Reading a nanobody's interface with an HNH endonuclease

The surface this nanobody covers on its target, an HNH endonuclease from Bacillaceae, is made of helices, strands and loops. Nonpolar side chains lie there among charged and polar ones.

Target sequence: MKNRYEVIGETTVIFIKRRNGDVFNTFIDTADLEKVKAFPGSWYVNHHKKSGAYYVMANMETEGGKKTLVGLHRFIMNPPDDKVVDHYDRNTLNNKRKNLRIVTAAQNNQNTSLQKNNKTGARGVYWCTHRNKYRAYVKHKGKYHYFGYYLTVEDAAVAAENGRKKLLPYAN

Starting nanobody: QVQLVESGGGLVQAGGSLRLSCAASGFTKGENFDAWYRQAPGKEREWVAAILTGRGLTKYADSVKGRFTISRDNAKNTVYLQMNSLKPEDTAVYYCYVNNNTGYWGQGTQVTVSA

This is the structural model for those sequences.
Amino acid sequence: MKNRYEVIGETTVIFIKRRNGDVFNTFIDTADLEKVKAFPGSWYVNHHKKSGAYYVMANMETEGGKKTLVGLHRFIMNPPDDKVVDHYDRNTLNNKRKNLRIVTAAQNNQNTSLQKNNKTGARGVYWCTHRNKYRAYVKHKGKYHYFGYYLTVEDAAVAAENGRKKLLPYAN
Amino acid sequence: QVQLVESGGGLVQAGGSLRLSCAASGFTKGENFDAWYRQAPGKEREWVAAILTGRGLTKYADSVKGRFTISRDNAKNTVYLQMNSLKPEDTAVYYCYVNNNTGYWGQGTQVTVSA
Repeated sequence: MKNRYEVIGETTVIFIKRRNGDVFNTFIDTADLEKVKAFPGSWYVNHHKKSGAYYVMANMETEGGKKTLVGLHRFIMNPPDDKVVDHYDRNTLNNKRKNLRIVTAAQNNQNTSLQKNNKTGARGVYWCTHRNKYRAYVKHKGKYHYFGYYLTVEDAAVAAENGRKKLLPYAN
Repeated sequence: QVQLVESGGGLVQAGGSLRLSCAASGFTKGENFDAWYRQAPGKEREWVAAILTGRGLTKYADSVKGRFTISRDNAKNTVYLQMNSLKPEDTAVYYCYVNNNTGYWGQGTQVTVSA
């Protein structure tokens, strides 16, 4: 792997620089770093125009020399050929195993829209696809209050917790 | 336990050919990524070629593309590197890497290409 990365405990951040100077961050489990480092060349982001999501991809070739794409999420999970790997919180830059699942194409299609229930596993945090960031919120008296956008679910969770302390002084 | 046995290295004249083999012994299951790396004296270990066993997808370093071919014999649990049109700059210790949930490195085999 040619990409720069930073190990932060059990999470590793891989930096993806586009030719235009944009930098994307993808997250993996540190336990997967040896496998991901062994991959030849660079990981890059591929923009899926219909969904607006960025997928972490790399190039390989078929036996006939035709270029094809390998997804980082598929490389990590190594699913059967007839299965897909889906991002549970819908953040396609979050490639930690807790956020990855092997599903059928039909099951994958069911996870296409923002739902009321938060899928990040963190209270008051959801993934905002068009911002490519997590957003912190608190629901109080039937209204949503927002506390910013964050690169990591952990930072957004801290912001949401602080928001709860301000709005819900007797909440557990 | 998995052991890797590399073979096929040695001394060869420039323009010659060698075929490296890396046979896995012990239990291997669900391999998705096999590769060859090389390390010249005083240099960092560099990737040479890789194969994904599921779809048979390959990738080559630019310096070896068109000259080297990676392949796998699944029945023998063996990965090969066919090296053609060898150059003095191909001189290195060649290491195989096999990933089957855990990554395993071979001991290395010396390839020396004389002018």

All structures and binding outcomes here come from computation, not measurement. Residues are numbered sequentially along each chain, not by an antibody scheme. Each variant is built on the current lead and compared with it.

The first variant puts glutamine in place of Asn32 in CDR1, with serine for Arg55 and tryptophan for Leu57 in CDR2. On the target, Asn32 hydrogen-bonds to Phe75's backbone and touches Asn78, Arg55 grazes the surface, and Leu57 rests on Met60, Thr62 and Thr68. Does the variant hold on as well as before? Prediction: No, far less well. No reliable pose emerges, and the blame cannot be divided among the swaps.

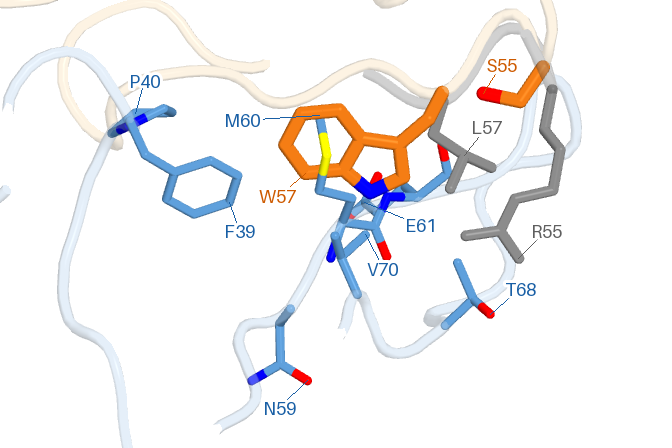
Tryptophan for Leu57 and serine for Arg55, overlaid on the earlier pose near target Met60, Thr68 and Val70, with old side chains gray, new ones orange and target residues blue. Here and below, any dashes link polar atoms that lie close in one sampled model; some don't hold up in repeat predictions, and the text doesn't count them.

Next come aspartate in place of Asn32, valine for Ala50, which touches target Pro40, and serine for Thr58, whose backbone pairs with that of target Glu61. Do they leave affinity intact? Prediction: It actually increases, making this the current lead. Asp32 forms a salt bridge with target Lys35 and a hydrogen bond with target Asn78, while Val50 and Ser58 keep the old contacts. The charge pair plausibly helps, though no swap is tested alone.

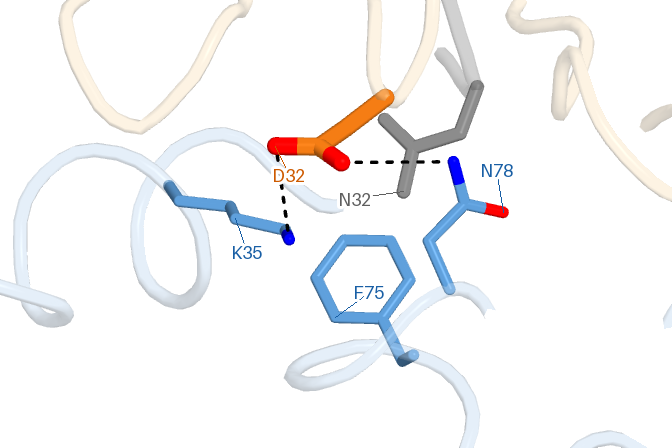
Aspartate in place of Asn32, with target Lys35, Phe75 and Asn78.

The binder's Arg55 now sits near a like charge, target Arg74. With tyrosine in place of Arg55, is binding tighter or looser? Prediction: Looser. The ring only brushes target Arg74, Asn78, Pro79 and Asp81. Removing an apparent repulsion brings no benefit, and the contacts do not explain the loss.

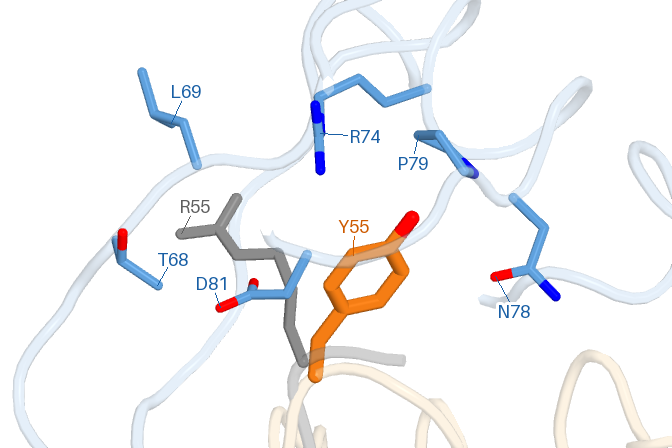
Tyrosine in place of Arg55, near target Arg74, Asn78, Pro79 and Asp81.

In CDR2, Leu52 nestles against target Met60 and Phe75. With phenylalanine in place of Leu52, does the binder hold on as well? Prediction: No, much less well. The model finds no convincing placement. Both residues are hydrophobic, so the rigid ring is probably the wrong size or shape.

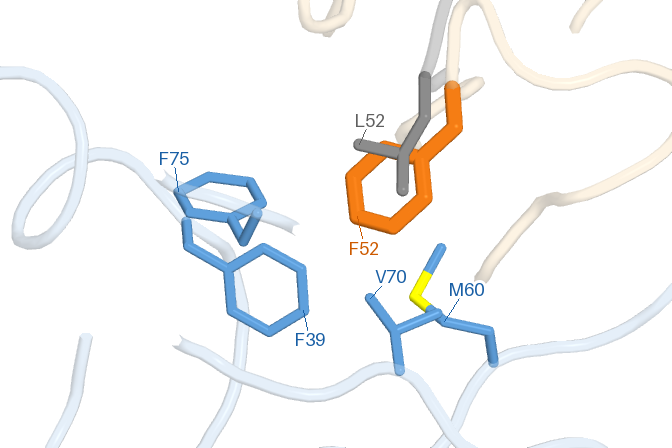
Phenylalanine in place of Leu52, with target Phe39, Met60, Val70 and Phe75.

Consider tyrosine in place of Asp32, histidine for Arg55 and leucine for Tyr97. These replace the partner of target Lys35, the neighbor of target Arg74 and a CDR3 contact with target Ala38. Is affinity intact? Prediction: No, it drops sharply. The pose is uncertain, and losing the salt bridge is only one possible cause.

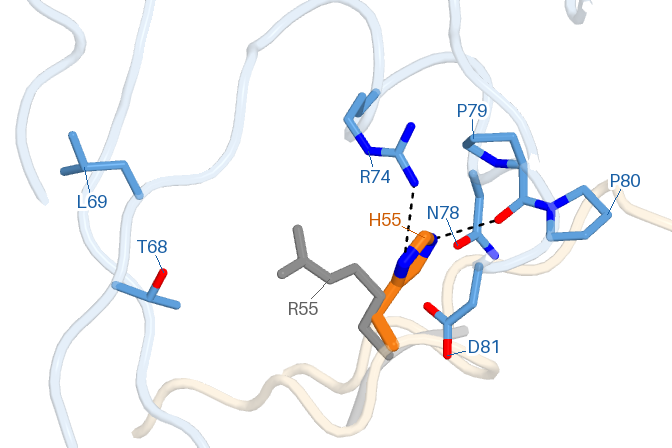
Histidine in place of Arg55, near target Arg74, Asn78 and Asp81.

Another variant has asparagine in place of Asp32, alanine for Leu57 and proline for Asn99. Both Asp32 and Asn99 touch target Lys35, while Leu57 lies on target Met60, Thr62 and Thr68. Is it a tighter or a looser binder? Prediction: Looser, with no dependable pose. Lost charge, a shorter side chain or a constrained CDR3 could each contribute.

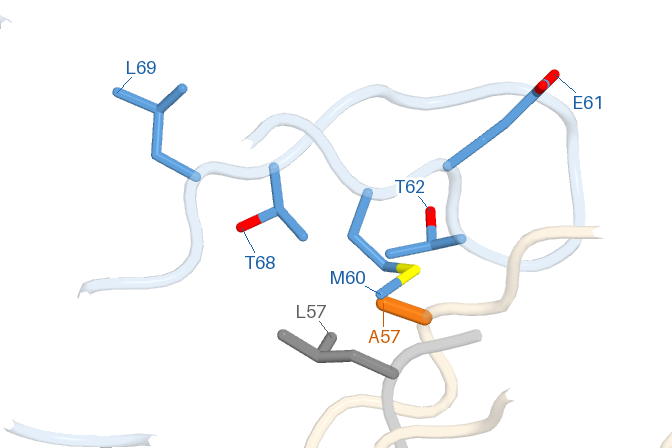
Alanine in place of Leu57, with target Met60, Thr62 and Thr68.

Now take glycine in place of Phe33, glutamate for Leu52 and serine for Tyr97. Between them, the old residues cover target Ala38, Met60 and Phe75. Does this variant hold on as well as the current lead? Prediction: No, far less well. Its position is unresolved. Stripping away rings and placing a charge against nonpolar residues probably undermines the packing.

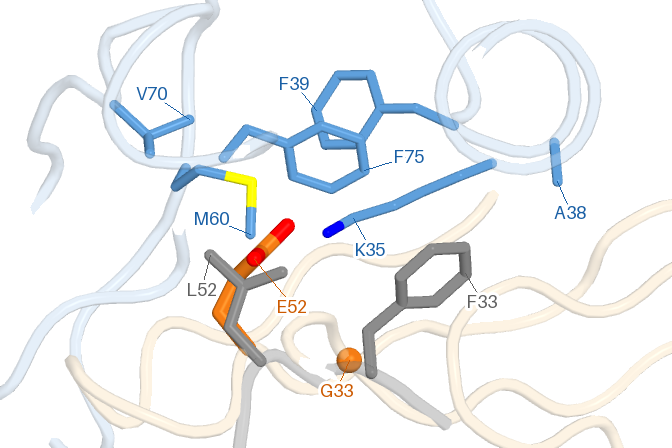
Glutamate for Leu52 and glycine for Phe33, overlaid on the earlier pose near target Ala38, Met60 and Phe75.

In CDR3, Asn101 skims target Ala31, Asp32, Lys35 and Arg97. Does histidine in place of Asn101 leave affinity intact? Prediction: Yes, it is about the same, and the current lead stays. Histidine just brushes target Arg97, suggesting that this position contributes little.

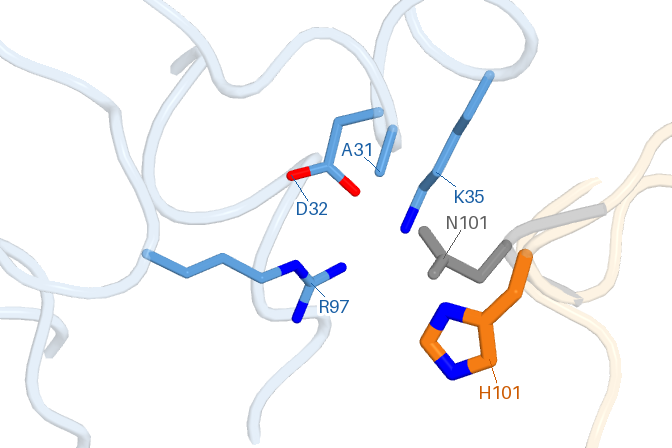
Histidine in place of Asn101, near target Ala31, Asp32, Lys35 and Arg97.

The binder's Leu52, Leu57 and Lys59 all touch target Met60, and Lys59 also hydrogen-bonds to the backbone of target Asn59. With isoleucine in place of Leu52, tryptophan for Leu57 and phenylalanine for Lys59, is binding tighter or looser? Prediction: Much looser. No trustworthy arrangement appears. Crowding is plausible, and phenylalanine's side chain cannot donate lysine's hydrogen bond.

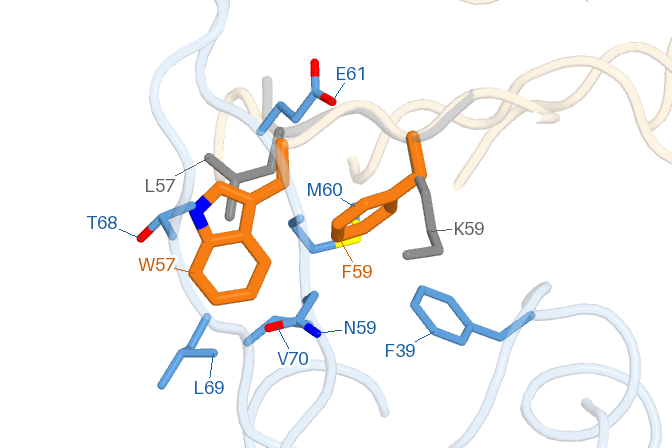
Tryptophan for Leu57 and phenylalanine for Lys59, overlaid on the earlier pose near target Asn59, Met60 and Thr68.

The backbone of Gly103, in CDR3, hydrogen-bonds to target Glu34. With arginine in place of Gly103, does the binder hold on as well? Prediction: No, less well. Arginine makes a salt bridge with that glutamate, but the backbone bond goes, as does binder Asn99's contact with target Lys35. The loop may need glycine's flexibility more than an exposed charge pair.

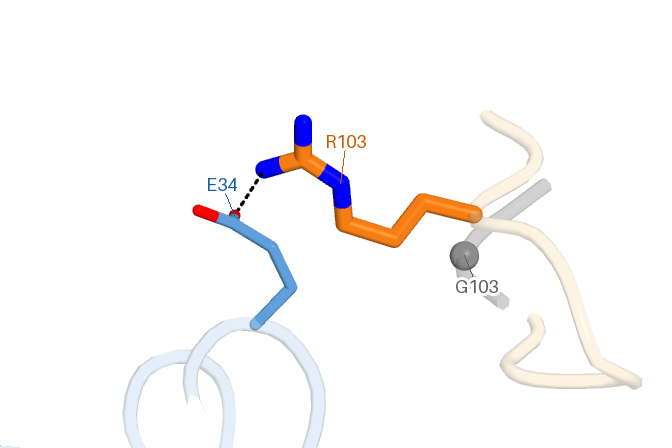
Arginine in place of Gly103, with target Glu34.

In CDR2, Gly54 lies just within reach of target Asn78 and Asp81. Does arginine in place of Gly54 leave affinity intact? Prediction: Yes, roughly unchanged, so the swap is not kept. Arginine bonds to the backbone of target Asn78 and leans on target Pro79, while binder Lys59 loses its contact with target Met60. Gain and loss may cancel.

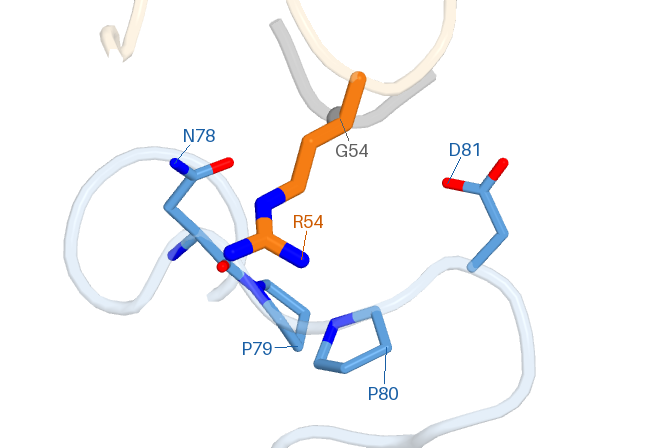
Arginine in place of Gly54, with target Asn78, Pro79 and Asp81.

Next are serine in place of Phe33 and glutamate for both Gly56 and Lys59. On the target, Phe33 covers Ala38 and Phe75, Gly56 grazes Glu61 and Glu63, and Lys59 engages Asn59 and Met60. Is the variant tighter or looser? Prediction: Far looser, without a credible pose. It may suffer both from the missing ring and from acids brought near the target's glutamates.

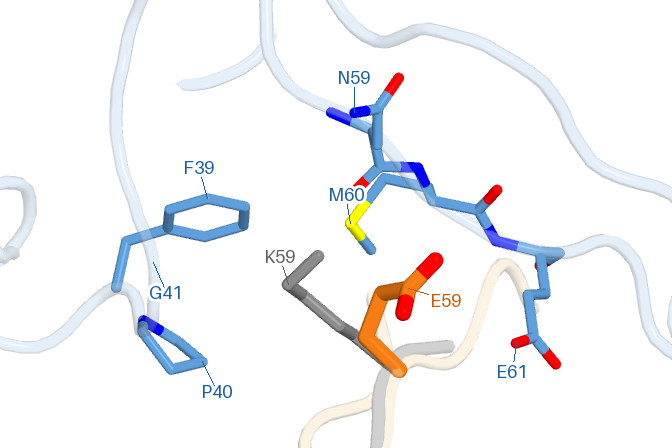
Glutamate in place of Lys59, overlaid on the earlier pose near target Asn59, Met60 and Glu61.

Suppose serine goes in place of Asp32, alanine replaces Gly54 and leucine replaces Tyr97. On the target, Asp32 engages Lys35 and Asn78, Gly54 skims Asn78 and Asp81, and Tyr97 touches Ala38. Does the variant hold on as well? Prediction: No, much less well. Its placement is doubtful. Every replacement of binder Asp32 has accompanied a loss, but always alongside other swaps.

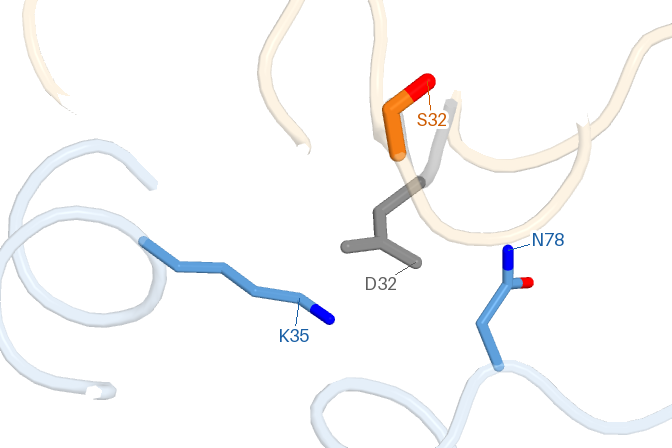
Serine in place of Asp32, overlaid on the earlier pose near target Lys35 and Asn78.

Tyrosine in place of Phe33 adds a hydroxyl to the ring lying against target Ala38 and Phe75. Does affinity remain intact? Prediction: No, it drops. Tyrosine keeps the contact with target Phe75 and bonds to the backbone of target Lys35, but leaves target Ala38. The new bond apparently fails to repay the disturbed packing.

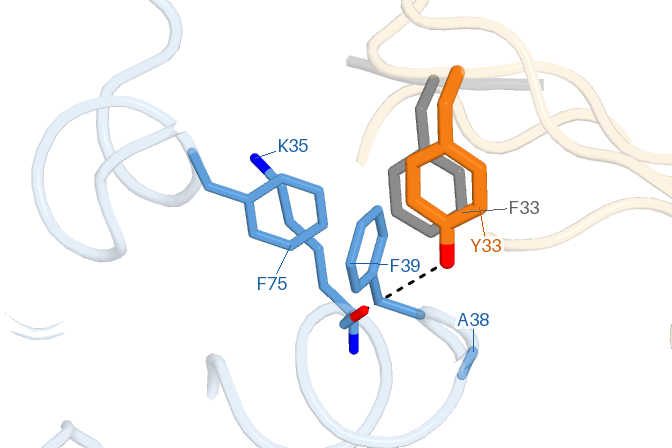
Tyrosine in place of Phe33, with target Lys35, Ala38, Phe39 and Phe75.

In CDR1, Gly30 has no steady contact with the target. With arginine in place of Gly30, is binding tighter or looser? Prediction: Tighter, and this becomes the current lead. Arginine hydrogen-bonds to target Asn78, including its backbone, and binder Leu52 picks up target Val70. The long side chain probably adds an anchor without displacing existing ones.

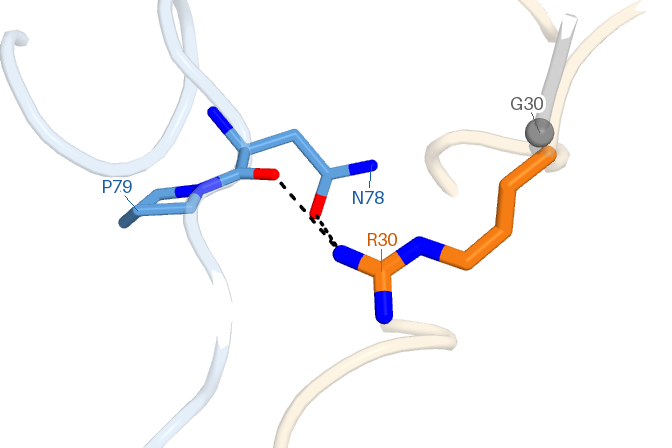
Arginine in place of Gly30, with target Asn78 and Pro79.

In CDR2, Thr53 also lacks a lasting target contact. With proline in place of Thr53, does the binder hold on as well? Prediction: Yes, and even better, so the swap is kept. Proline only grazes target Asn78, but binder Glu31 gains a backbone hydrogen bond to that residue. Binder Phe33 reaches target Phe39, while binder Tyr97 leaves target Ala38. The benefit seems indirect, perhaps from a stiffer loop.

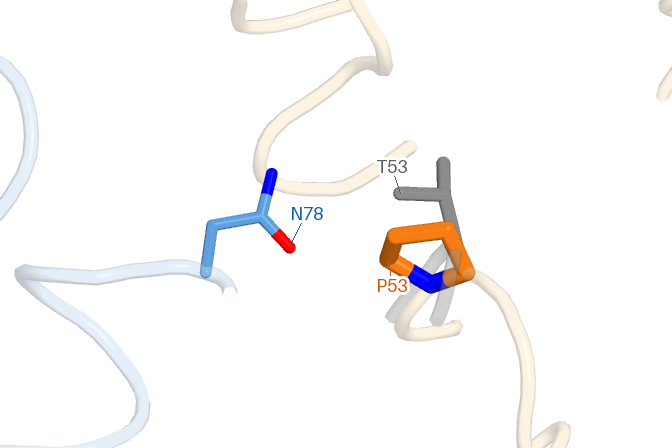
Proline in place of Thr53, with target Asn78.

This is the best design overall, carrying Arg30, Asp32, Val50, Pro53 and Ser58. It is predicted to bind far better than the start, with moderate confidence in the modelled interface.

Final nanobody: QVQLVESGGGLVQAGGSLRLSCAASGFTKREDFDAWYRQAPGKEREWVAVILPGRGLSKYADSVKGRFTISRDNAKNTVYLQMNSLKPEDTAVYYCYVNNNTGYWGQGTQVTVSA

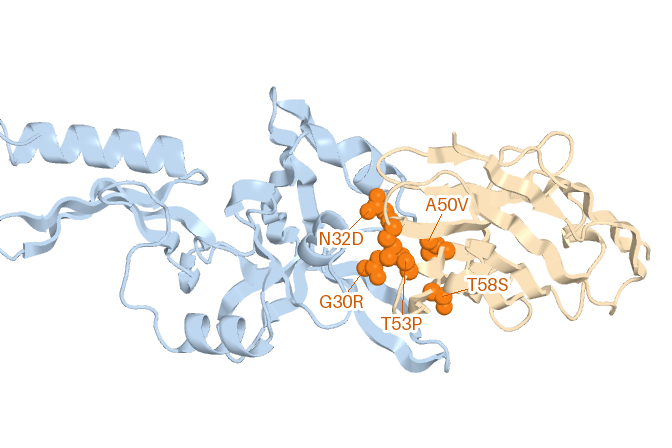
The whole final complex, with the target pale blue, the binder pale orange and side chains that differ from the start as orange spheres.

The predictions favor a closely fitted nonpolar center: binder Phe33 against target Ala38, Phe39 and Phe75, and binder Leu52 against target Met60, Val70 and Phe75. Around it, the best design keeps Trp47 and Val50 on target Pro40, Leu57 on target Met60, Thr62 and Thr68, and hydrogen bonds from Ser58 and Lys59 to the target's strand backbone.

At the rim, they favor arginine at binder position 30, which in the final model reaches target Asn78, Pro79 and Asp81, and proline at binder position 53. An acid at binder position 32, facing target Lys35, also looks useful, though that evidence comes from combined swaps.

They argue against phenylalanine at binder position 52, tyrosine at 33 or 55, and arginine at 103. On this surface, a new hydrogen bond or salt bridge appears worthwhile when the existing packing survives it.